# Reading an antibody interface on a Herpetosiphon flavodoxin-like protein

The surface covered by this antibody Fv consisted of two helices and their adjoining loops on a flavodoxin-like domain-containing protein from Herpetosiphon. One helix and the loop after it displayed arginines, a glutamate and small polar side chains, while the other offered valine, threonine and glutamine. All structures and changes in binding described here were predicted, and none was measured.

Target sequence: MIAVYHLNAGSTGIEVRILAEAIRSARNLTWAATPAHADIFVLTGPIPLLLRPALMNVWRDFIVDRAPLIALGRASIDGHPFGRGGLAELPEIQVAAKIDGDPPTVTAIQAGIVQALNARTAKH

Starting antibody: VH: QVQLKQSGPGLVQPGGSLSITCTVSGFSLTDYDVHWVRQSPGKGLEWLGVIFKTGITDYNTPFTSRLSINKDNSKSQVFFKMNSLQSNDTAIYYCARNGDGDEKYIAYWGQGTLVTVSA VL: DIQMTQSPVILSVSPGERVSFSCRASQSIDDSLHWYQQRTNGSPRLLIKYATELESGIPSRFSGSGSGTDFTLSINSVESEDIADYYCQQMFILPRTFGAGTKLELK

In silico complex, binder last:
């Protein structure tokens, strides 16, 4: 089983529900109970300023050099539609895959997870 | 007594639209996903898409621009609509349900609907 | 997309013979391989789920084996009612995909 941890950085809409279907509909995917148990991280939302310190702590403590991170949806990539925000303002954070769409499809999410896992190198 | 019963066969003109109603019994559409699969001489069995128990849909890439799946949980009906049919869309179309408890296999199939696209 | 390759295209056997159907996935799908039987004018019928688990009501002469990329359906003593097309299908990931099928016929 591949444990997925959802980093919700301000998304409450349809893309959160679509992510849930992508996890449920895949044979080998499940939710991680904690960031420490995650095999892969999925970020949604525009990353409001108040959430940035918590995101940076998770990145440094659990993700960097340990697990792939996927950016899901345009908001998490560049802060759309606000003209700023998202990972574009956090250059230290590097993603293994970006899943575009408004909203992204269940198929695209699963494809992005496979891509990110295939790009994973021997960190253990 | 799980059953999926499909509306009858269709003859469609090139460029026309296809509508199939899948009426289910023996289970609730709020508890199961419904898949659509077609079978043609050229492509064999081909997965077209799904409507999940939550109402979210997902379509196979070649069909995303012309396929729409909807449902009415209270009527136990799933509605399949495909636009812009051409001769290579001639096929038997099936609705189908997954196994119990979110199992990742198709357990029950409708009887199929033959759709012929004539020139 | 995951490609499912079935072989052979046609199997011709006599009643009572053992027969095996091959299905190969283009990447690992763990155990998420399912086998279906389709008789003439019928809908597909689930035979084997998760590569090896016999569906309720399916005769014990049917069995499945394999994991990862290489899978086999076997009938240990073919009966006339087994004349059908046989399909493998993966549900490991979307989109769901089927093999092209193997036709079983009697000599």
């Amino acid at each position: 089983m591949i444990a997925v941890y959802h980093l919700n950085a301000g998304s409450t809409g349809i893309e959160v529900r679509i992510l849930a279907e992508a996890i449920r509909s895949a044979r080998n995917l499940t939710w991680a109970a904690t960031p420490a148990h995650a095999d892969i991280f999925v970020l949604t939302g525009p990353i409001p300023l108040l959430l940035r310190p918590a995101l940076m702590n998770v990145w440094r403590d659990f993700i960097v050099d340990r697990a792939p991170l996927i950016a899901l949806g345009r908001a998490s990539i560049d802060g759309h539609p606000f003209g700023r925000g998202g990972l574009a303002e956090l250059p230290e954070i590097q993603v293994a895959a970006k899943i575009d769409g408004d909203p992204p499809t269940v198929t695209a999410i699963q494809a992005g997870i496979v891509q990110a896992l295939n790009a994973r190198t021997a960190k253990h | 007594q799980v059953q999926l019963k499909q509306s009858g066969p269709g003859l469609v003109q090139p460029g026309g639209s296809l509508s199939i109603t899948c009426t289910v019994s023996g289970f609730s559409l709020t508890d199961y996903d419904v898949h659509w699969v077609r079978q043609s001489p050229g492509k064999g069995l081909e997965w077209l898409g799904v409507i999940f128990k939550t109402g979210i849909t997902d379509y196979n890439t070649p069909f995303t621009s012309r396929l729409s799946i909807n449902k009415d949980n209270s009527k136990s009906q799933v509605f399949f609509k495909m636009n812009s049919l051409q001769s290579n869309d001639t096929a038997i179309y099936y609705c189908a349900r997954n196994g119990d408890g979110d199992e990742k296999y198709i357990a029950y199939w409708g009887q199929g609907t033959l759709v012929t696209v004539s020139a | 997309d995951i490609q499912m390759t079935q072989s052979p295209v046609i199997l011709s056997v006599s009643p009572g013979e053992r027969v095996s159907f091959s299905c190969r996935a283009s990447q690992s799908i763990d155990d998420s391989l399912h086998w279906y039987q389709q008789r003439t004018n019928g809908s597909p019928r689930l035979l084997i789920k998760y590569a090896t688990e016999l569906e309720s009501g399916i005769p014990s002469r049917f069995s499945g084996s394999g994991s990862g990329t290489d899978f086999t359906l076997s009938i240990n003593s073919v009966e006339s009612e087994d004349i059908a097309d046989y399909y493998c299908q993966q549900m490991f990931i979307l989109p769901r995909t089927f093999g092209a099928g193997t036709k079983l016929e009697l000599k």

Residues are numbered sequentially along each chain, without an antibody numbering scheme. Each step was made on the parent sequence, meaning the best design up to that point, and compared with it.

## Step 1: Heavy-chain T54K and I56N

In CDR-H2, heavy-chain T54 hydrogen-bonded to target E21 and, through its backbone, to R17. Heavy-chain I56 lay against target R17, I18 and E21. With T54K and I56N together, predicted affinity fell sharply, and the complex could no longer be modelled reliably.

A long lysine may not fit where a small hydroxyl had served, and asparagine would give up a nonpolar contact with the helix. Either could have been responsible.

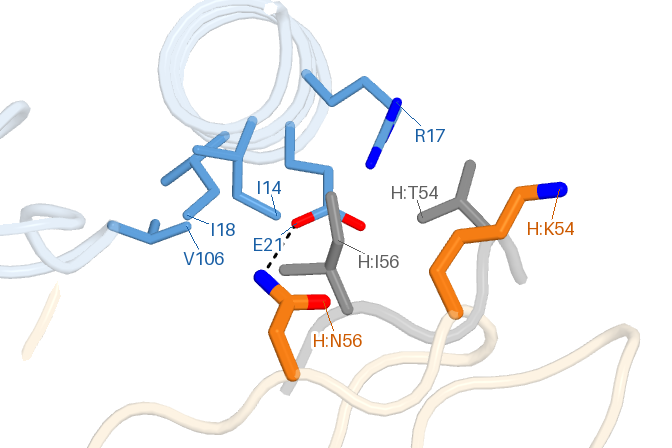
Heavy-chain T54K and I56N near target R17, I18 and E21, with old side chains in gray, new ones in orange and target residues in blue. The close-ups each come from a single predicted structure, whose polar contacts are dashed; the text follows the consensus of the predictions, so the two can differ.

## Step 2: Light-chain S32G and F92Y

Light-chain S32 rested against target R27. Light-chain F92 contacted R27 and N28 and shared a backbone hydrogen bond with R27. After S32G and F92Y, predicted binding was essentially unchanged, so the parent sequence stayed.

The tyrosine preserved the phenylalanine's contacts and added a hydrogen bond to N28, while the glycine made no lasting contact. A small gain may have offset a small loss, or neither mattered much.

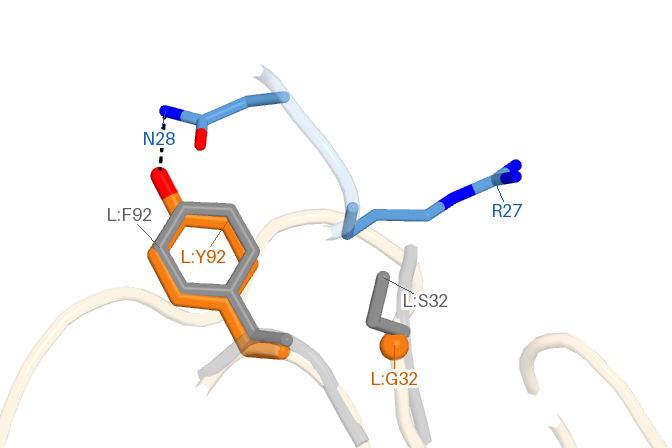
Light-chain S32G and F92Y beside target R27 and N28.

## Step 3: Light-chain P95T

Light-chain P95, in CDR-L3, only grazed target T107. P95T left predicted affinity about where it was and was not adopted.

The threonine had no consistent contact with the target. Proline restricts a loop's backbone, but this loop apparently tolerated its removal.

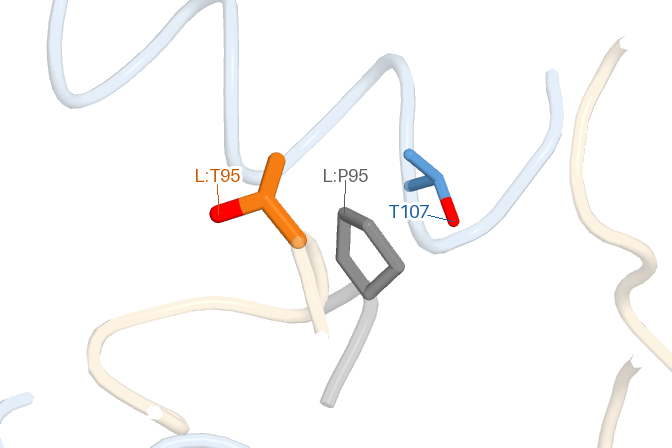
Light-chain P95T near target T107.

## Step 4: Heavy-chain D58V

Heavy-chain D58 sat against target V106 and T107, hydrogen-bonding to the backbone of both and to the T107 side chain. D58V was predicted to impair binding severely, leaving no trustworthy bound arrangement.

These target residues begin a helix, where exposed backbone NH groups welcome an acceptor such as aspartate. Valine cannot accept hydrogen bonds with its side chain and probably left those groups without a partner.

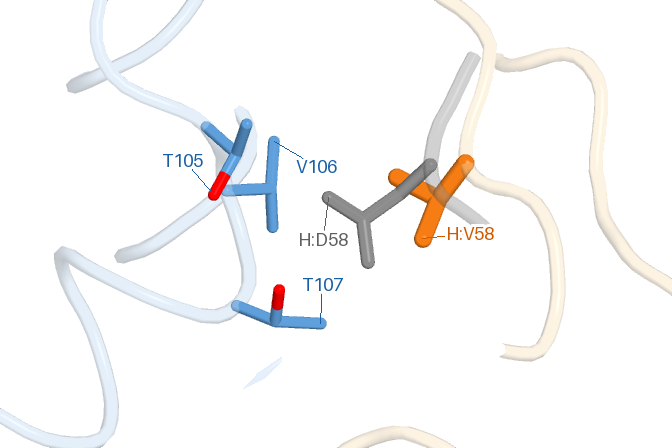
Heavy-chain D58V beside target T105, V106 and T107.

## Step 5: Light-chain D31S and Y50W

Both positions faced target R27: light-chain D31 formed a salt bridge with it, and light-chain Y50 packed against it. Predicted binding was greatly reduced by D31S and Y50W, and the antibody's placement became uncertain.

Serine removed a charge complementary to the arginine, while the larger tryptophan may have crowded it. Their separate effects were not tested.

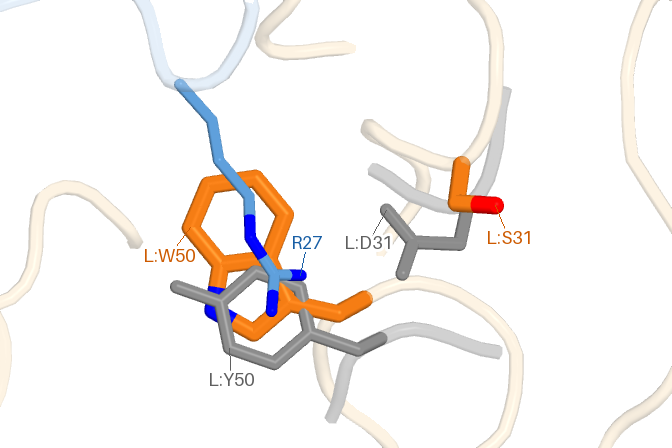
Light-chain D31S and Y50W around target R27.

## Step 6: Heavy-chain T54S and light-chain L94Q

Heavy-chain T54 held its hydrogen bonds to target R17 and E21. Light-chain L94 touched target V106, T107 and Q110, with a backbone hydrogen bond to Q110. Predicted affinity rose with T54S and L94Q, and this design became the parent sequence.

Serine kept the threonine's hydrogen bonds. Glutamine gave up V106 but retained the contacts with T107 and Q110, polar neighbors that may suit an amide better than a leucine. Some contacts elsewhere disappeared, so the interface does not readily explain the gain, and neither substitution can claim it alone.

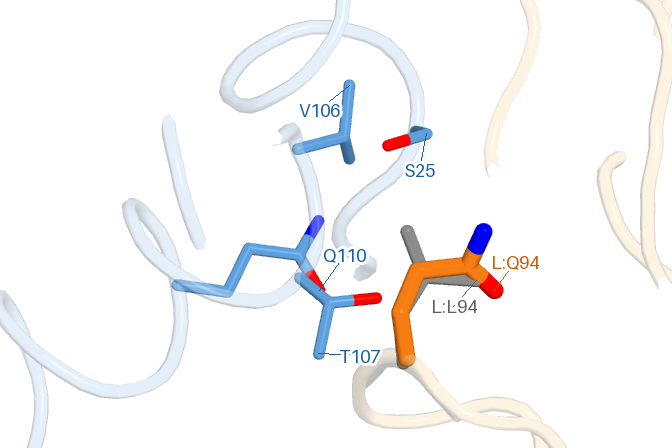
Light-chain L94Q among target S25, V106, T107 and Q110.

## Step 7: Light-chain R96H

Light-chain R96 donated a hydrogen bond to the backbone of target S25. R96H was predicted to improve binding and was carried forward.

The histidine itself made no persistent contact. Hydrogen bonds appeared from light-chain Y50 to target R27 and from light-chain Q94 to target T107, while heavy-chain S54 lost its backbone bond to R17. Removing a bulky positive side chain near an arginine-rich surface may have eased repulsion and let neighboring residues settle.

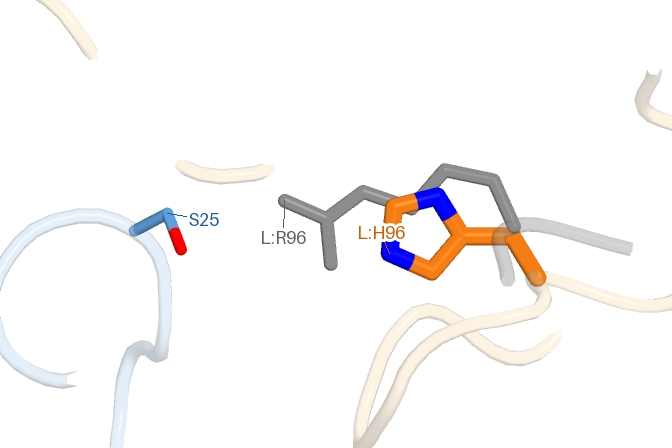
Light-chain R96H near target S25.

## Step 8: Heavy-chain F52M and light-chain F92H

Heavy-chain F52 spanned both helices, touching target E21, S25 and V106, while light-chain F92 now lay against N28. F52M with F92H brought a steep drop in predicted affinity.

Methionine reached E21 and V106 but not S25, and histidine only brushed N28. Both new side chains probably covered the surface less well than the phenyl rings had.

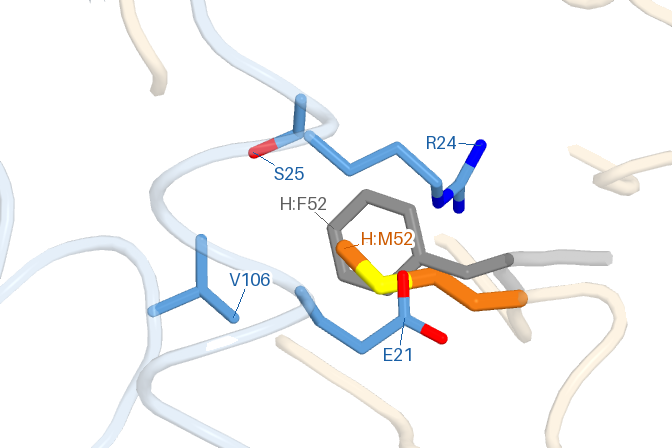
Heavy-chain F52M among target E21, R24, S25 and V106.

## Step 9: Heavy-chain S54R and light-chain S32D

Heavy-chain S54 hydrogen-bonded to target E21, and light-chain S32 by now made only slight contact with R27. Combining S54R and S32D was predicted to impair binding strongly.

On paper, each introduced a charge opposite to its target neighbor, yet neither formed a salt bridge. The arginine merely skimmed R17 and E21, losing the hydrogen bond, and the aspartate stayed marginal to R27. Complementary charge probably helps only when the geometry allows pairing.

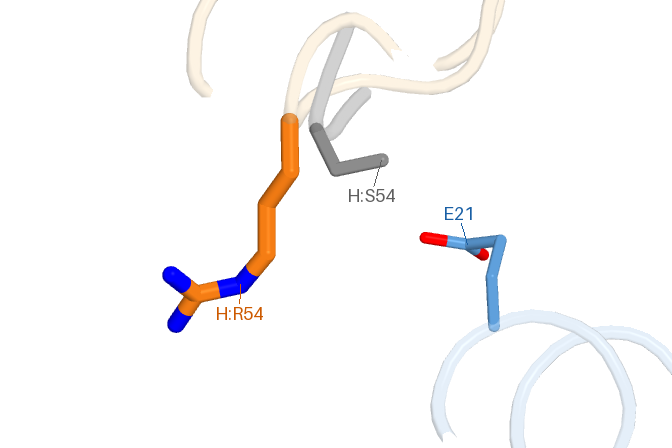
Heavy-chain S54R beside target E21.

## Step 10: Heavy-chain F52N and D58N

Heavy-chain F52 packed across target E21, S25 and V106, and heavy-chain D58 hydrogen-bonded to the backbone and side chain of T107. With F52N and D58N, predicted binding was much reduced.

N52 gained a hydrogen bond to E21 but no longer reached S25 or V106. N58 touched V106 and still bonded to the T107 side chain, but lost the backbone bond. Heavy-chain S54 also let go of E21. The amides seemed poor stand-ins for the ring and carboxylate, though their shares of the loss are unknown.

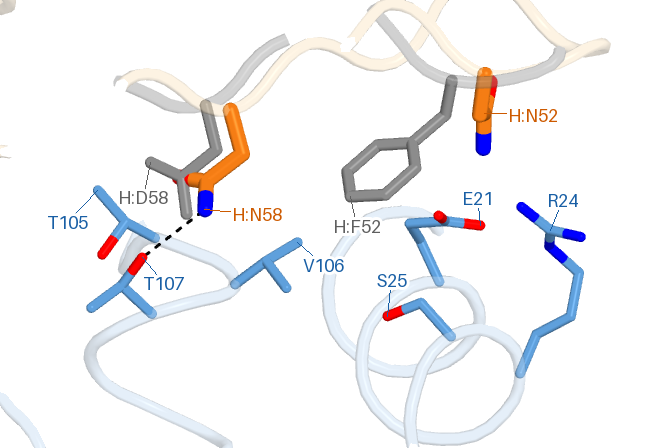
Heavy-chain F52N and D58N facing target E21, S25, V106 and T107.

## Step 11: Heavy-chain K53L and light-chain D30P

Heavy-chain K53 packed against target R24, putting like charges close together. Light-chain D30 sat at the rim, hardly touching N28. Predicted binding was improved by K53L and D30P, giving a new parent sequence.

Leucine kept the packing on R24 without the positive charge, and heavy-chain I56 regained contact with target E21. Relief of repulsion is a plausible reason. Proline remained peripheral, but it could have contributed by stiffening CDR-L1.

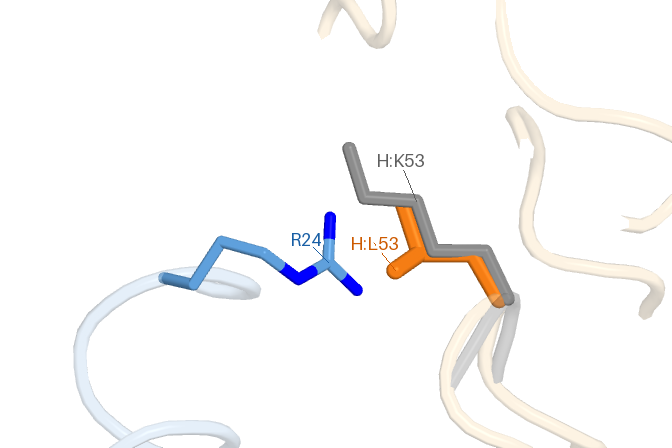
Heavy-chain K53L against target R24.

## Step 12: Heavy-chain S54R and D58V

Heavy-chain S54 and D58 supplied hydrogen bonds to target E21 and T107, respectively. When S54R and D58V were combined, predicted affinity fell heavily, and no dependable model of the complex emerged.

D58V had been damaging alone in step 4 and may account for this result, so the step says little about the arginine itself.

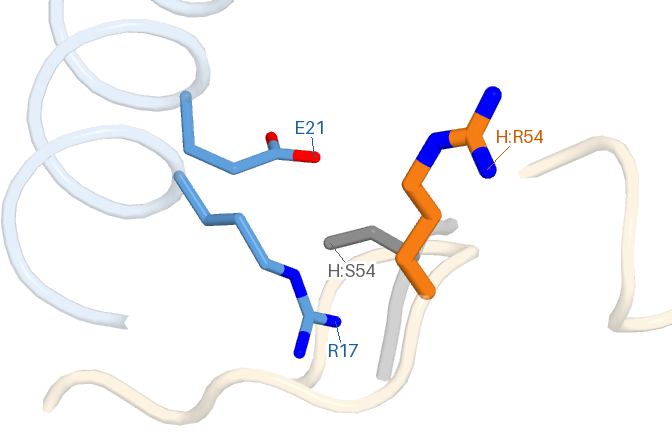
Heavy-chain S54R near target R17 and E21.

## Step 13: Heavy-chain L53Y and E103R

Heavy-chain L53 leaned on target R24, and heavy-chain E103, in CDR-H3, formed a salt bridge with R27 in this parent sequence. L53Y and E103R together reduced predicted binding substantially.

Tyrosine still packed on R24, but the new arginine found no stable partner. The charge reversal is the likelier cause, since it replaced attraction to R27 with potential repulsion, although the tyrosine cannot be cleared.

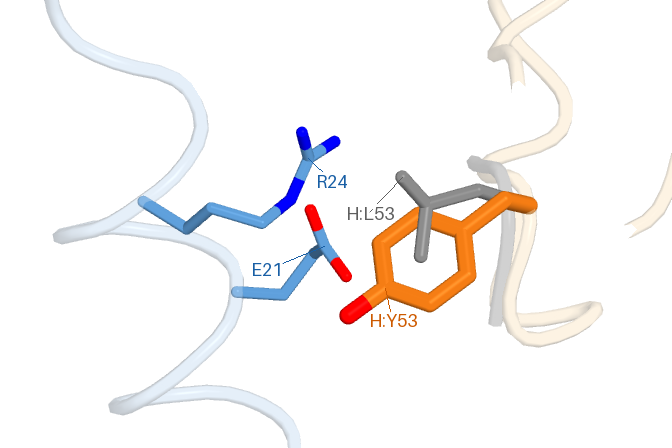
Heavy-chain L53Y near target E21 and R24.

## Step 14: Heavy-chain D102N

Heavy-chain D102 made a salt bridge with target R24. D102N was predicted to impair binding.

The asparagine scarcely reached R24. Because it is nearly the same size as aspartate and nothing else was substituted, the negative charge was most likely what mattered.

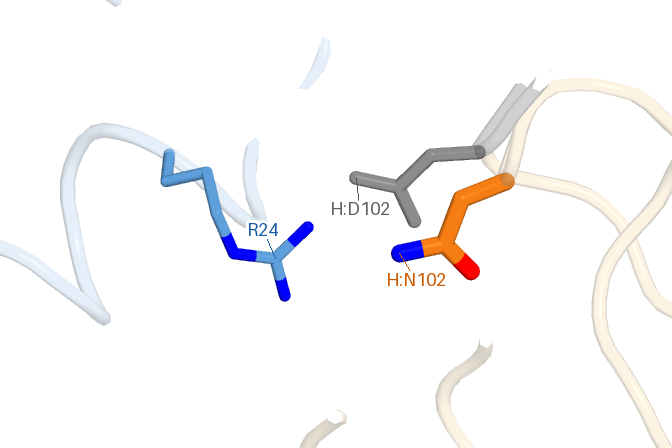
Heavy-chain D102N beside target R24.

## Step 15: Heavy-chain F52Y and light-chain Q27H

Heavy-chain F52 covered target E21, S25 and V106, while light-chain Q27 lightly touched target V114 and N118. Predicted affinity fell with F52Y and Q27H.

Tyrosine kept the same neighbors, histidine had no regular target contact, and heavy-chain I56 slipped off E21. The added hydroxyl may have been awkward to accommodate, but the contacts give no clear explanation.

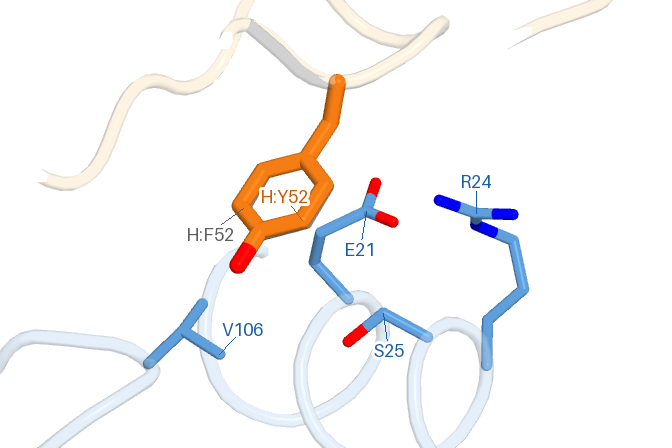
Heavy-chain F52Y among target E21, R24, S25 and V106.

## What this target wants from a binder

The best design came from step 11 and carried heavy-chain K53L and T54S with light-chain D30P, L94Q and R96H. Its predicted binding was greatly improved over the starting antibody, and its interface was modelled with confidence.

Final antibody: VH: QVQLKQSGPGLVQPGGSLSITCTVSGFSLTDYDVHWVRQSPGKGLEWLGVIFLSGITDYNTPFTSRLSINKDNSKSQVFFKMNSLQSNDTAIYYCARNGDGDEKYIAYWGQGTLVTVSA VL: DIQMTQSPVILSVSPGERVSFSCRASQSIPDSLHWYQQRTNGSPRLLIKYATELESGIPSRFSGSGSGTDFTLSINSVESEDIADYYCQQMFIQPHTFGAGTKLELK

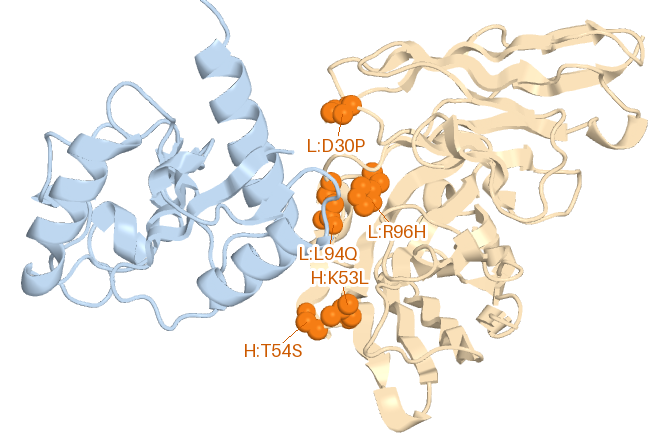
The final complex, with the target in pale blue, the antibody in pale orange and side chains that differ from the start as orange spheres.

The predictions favored acidic partners for the target's arginines: heavy-chain D33 and D102 at R24, and heavy-chain E103 and light-chain D31 at R27, with light-chain Y50 alongside. They also favored heavy-chain D58 as an acceptor at target T107. Of these, only D58 and D102 were tested individually.

Along the helices, the preferred design had a phenyl ring at heavy-chain 52, a small hydroxyl at 54 for target E21, and nonpolar side chains at 53 and 56. In the light chain, it had an aromatic ring at 92 and glutamine at 94 facing target T107 and Q110. These preferences rested on paired substitutions and are less certain.

The predictions argued against removing the interface carboxylates and against keeping arginine at light-chain 96. More tentatively, they disfavored positive side chains at heavy-chain 53, 54 and 103, and any of the tested replacements for heavy-chain F52.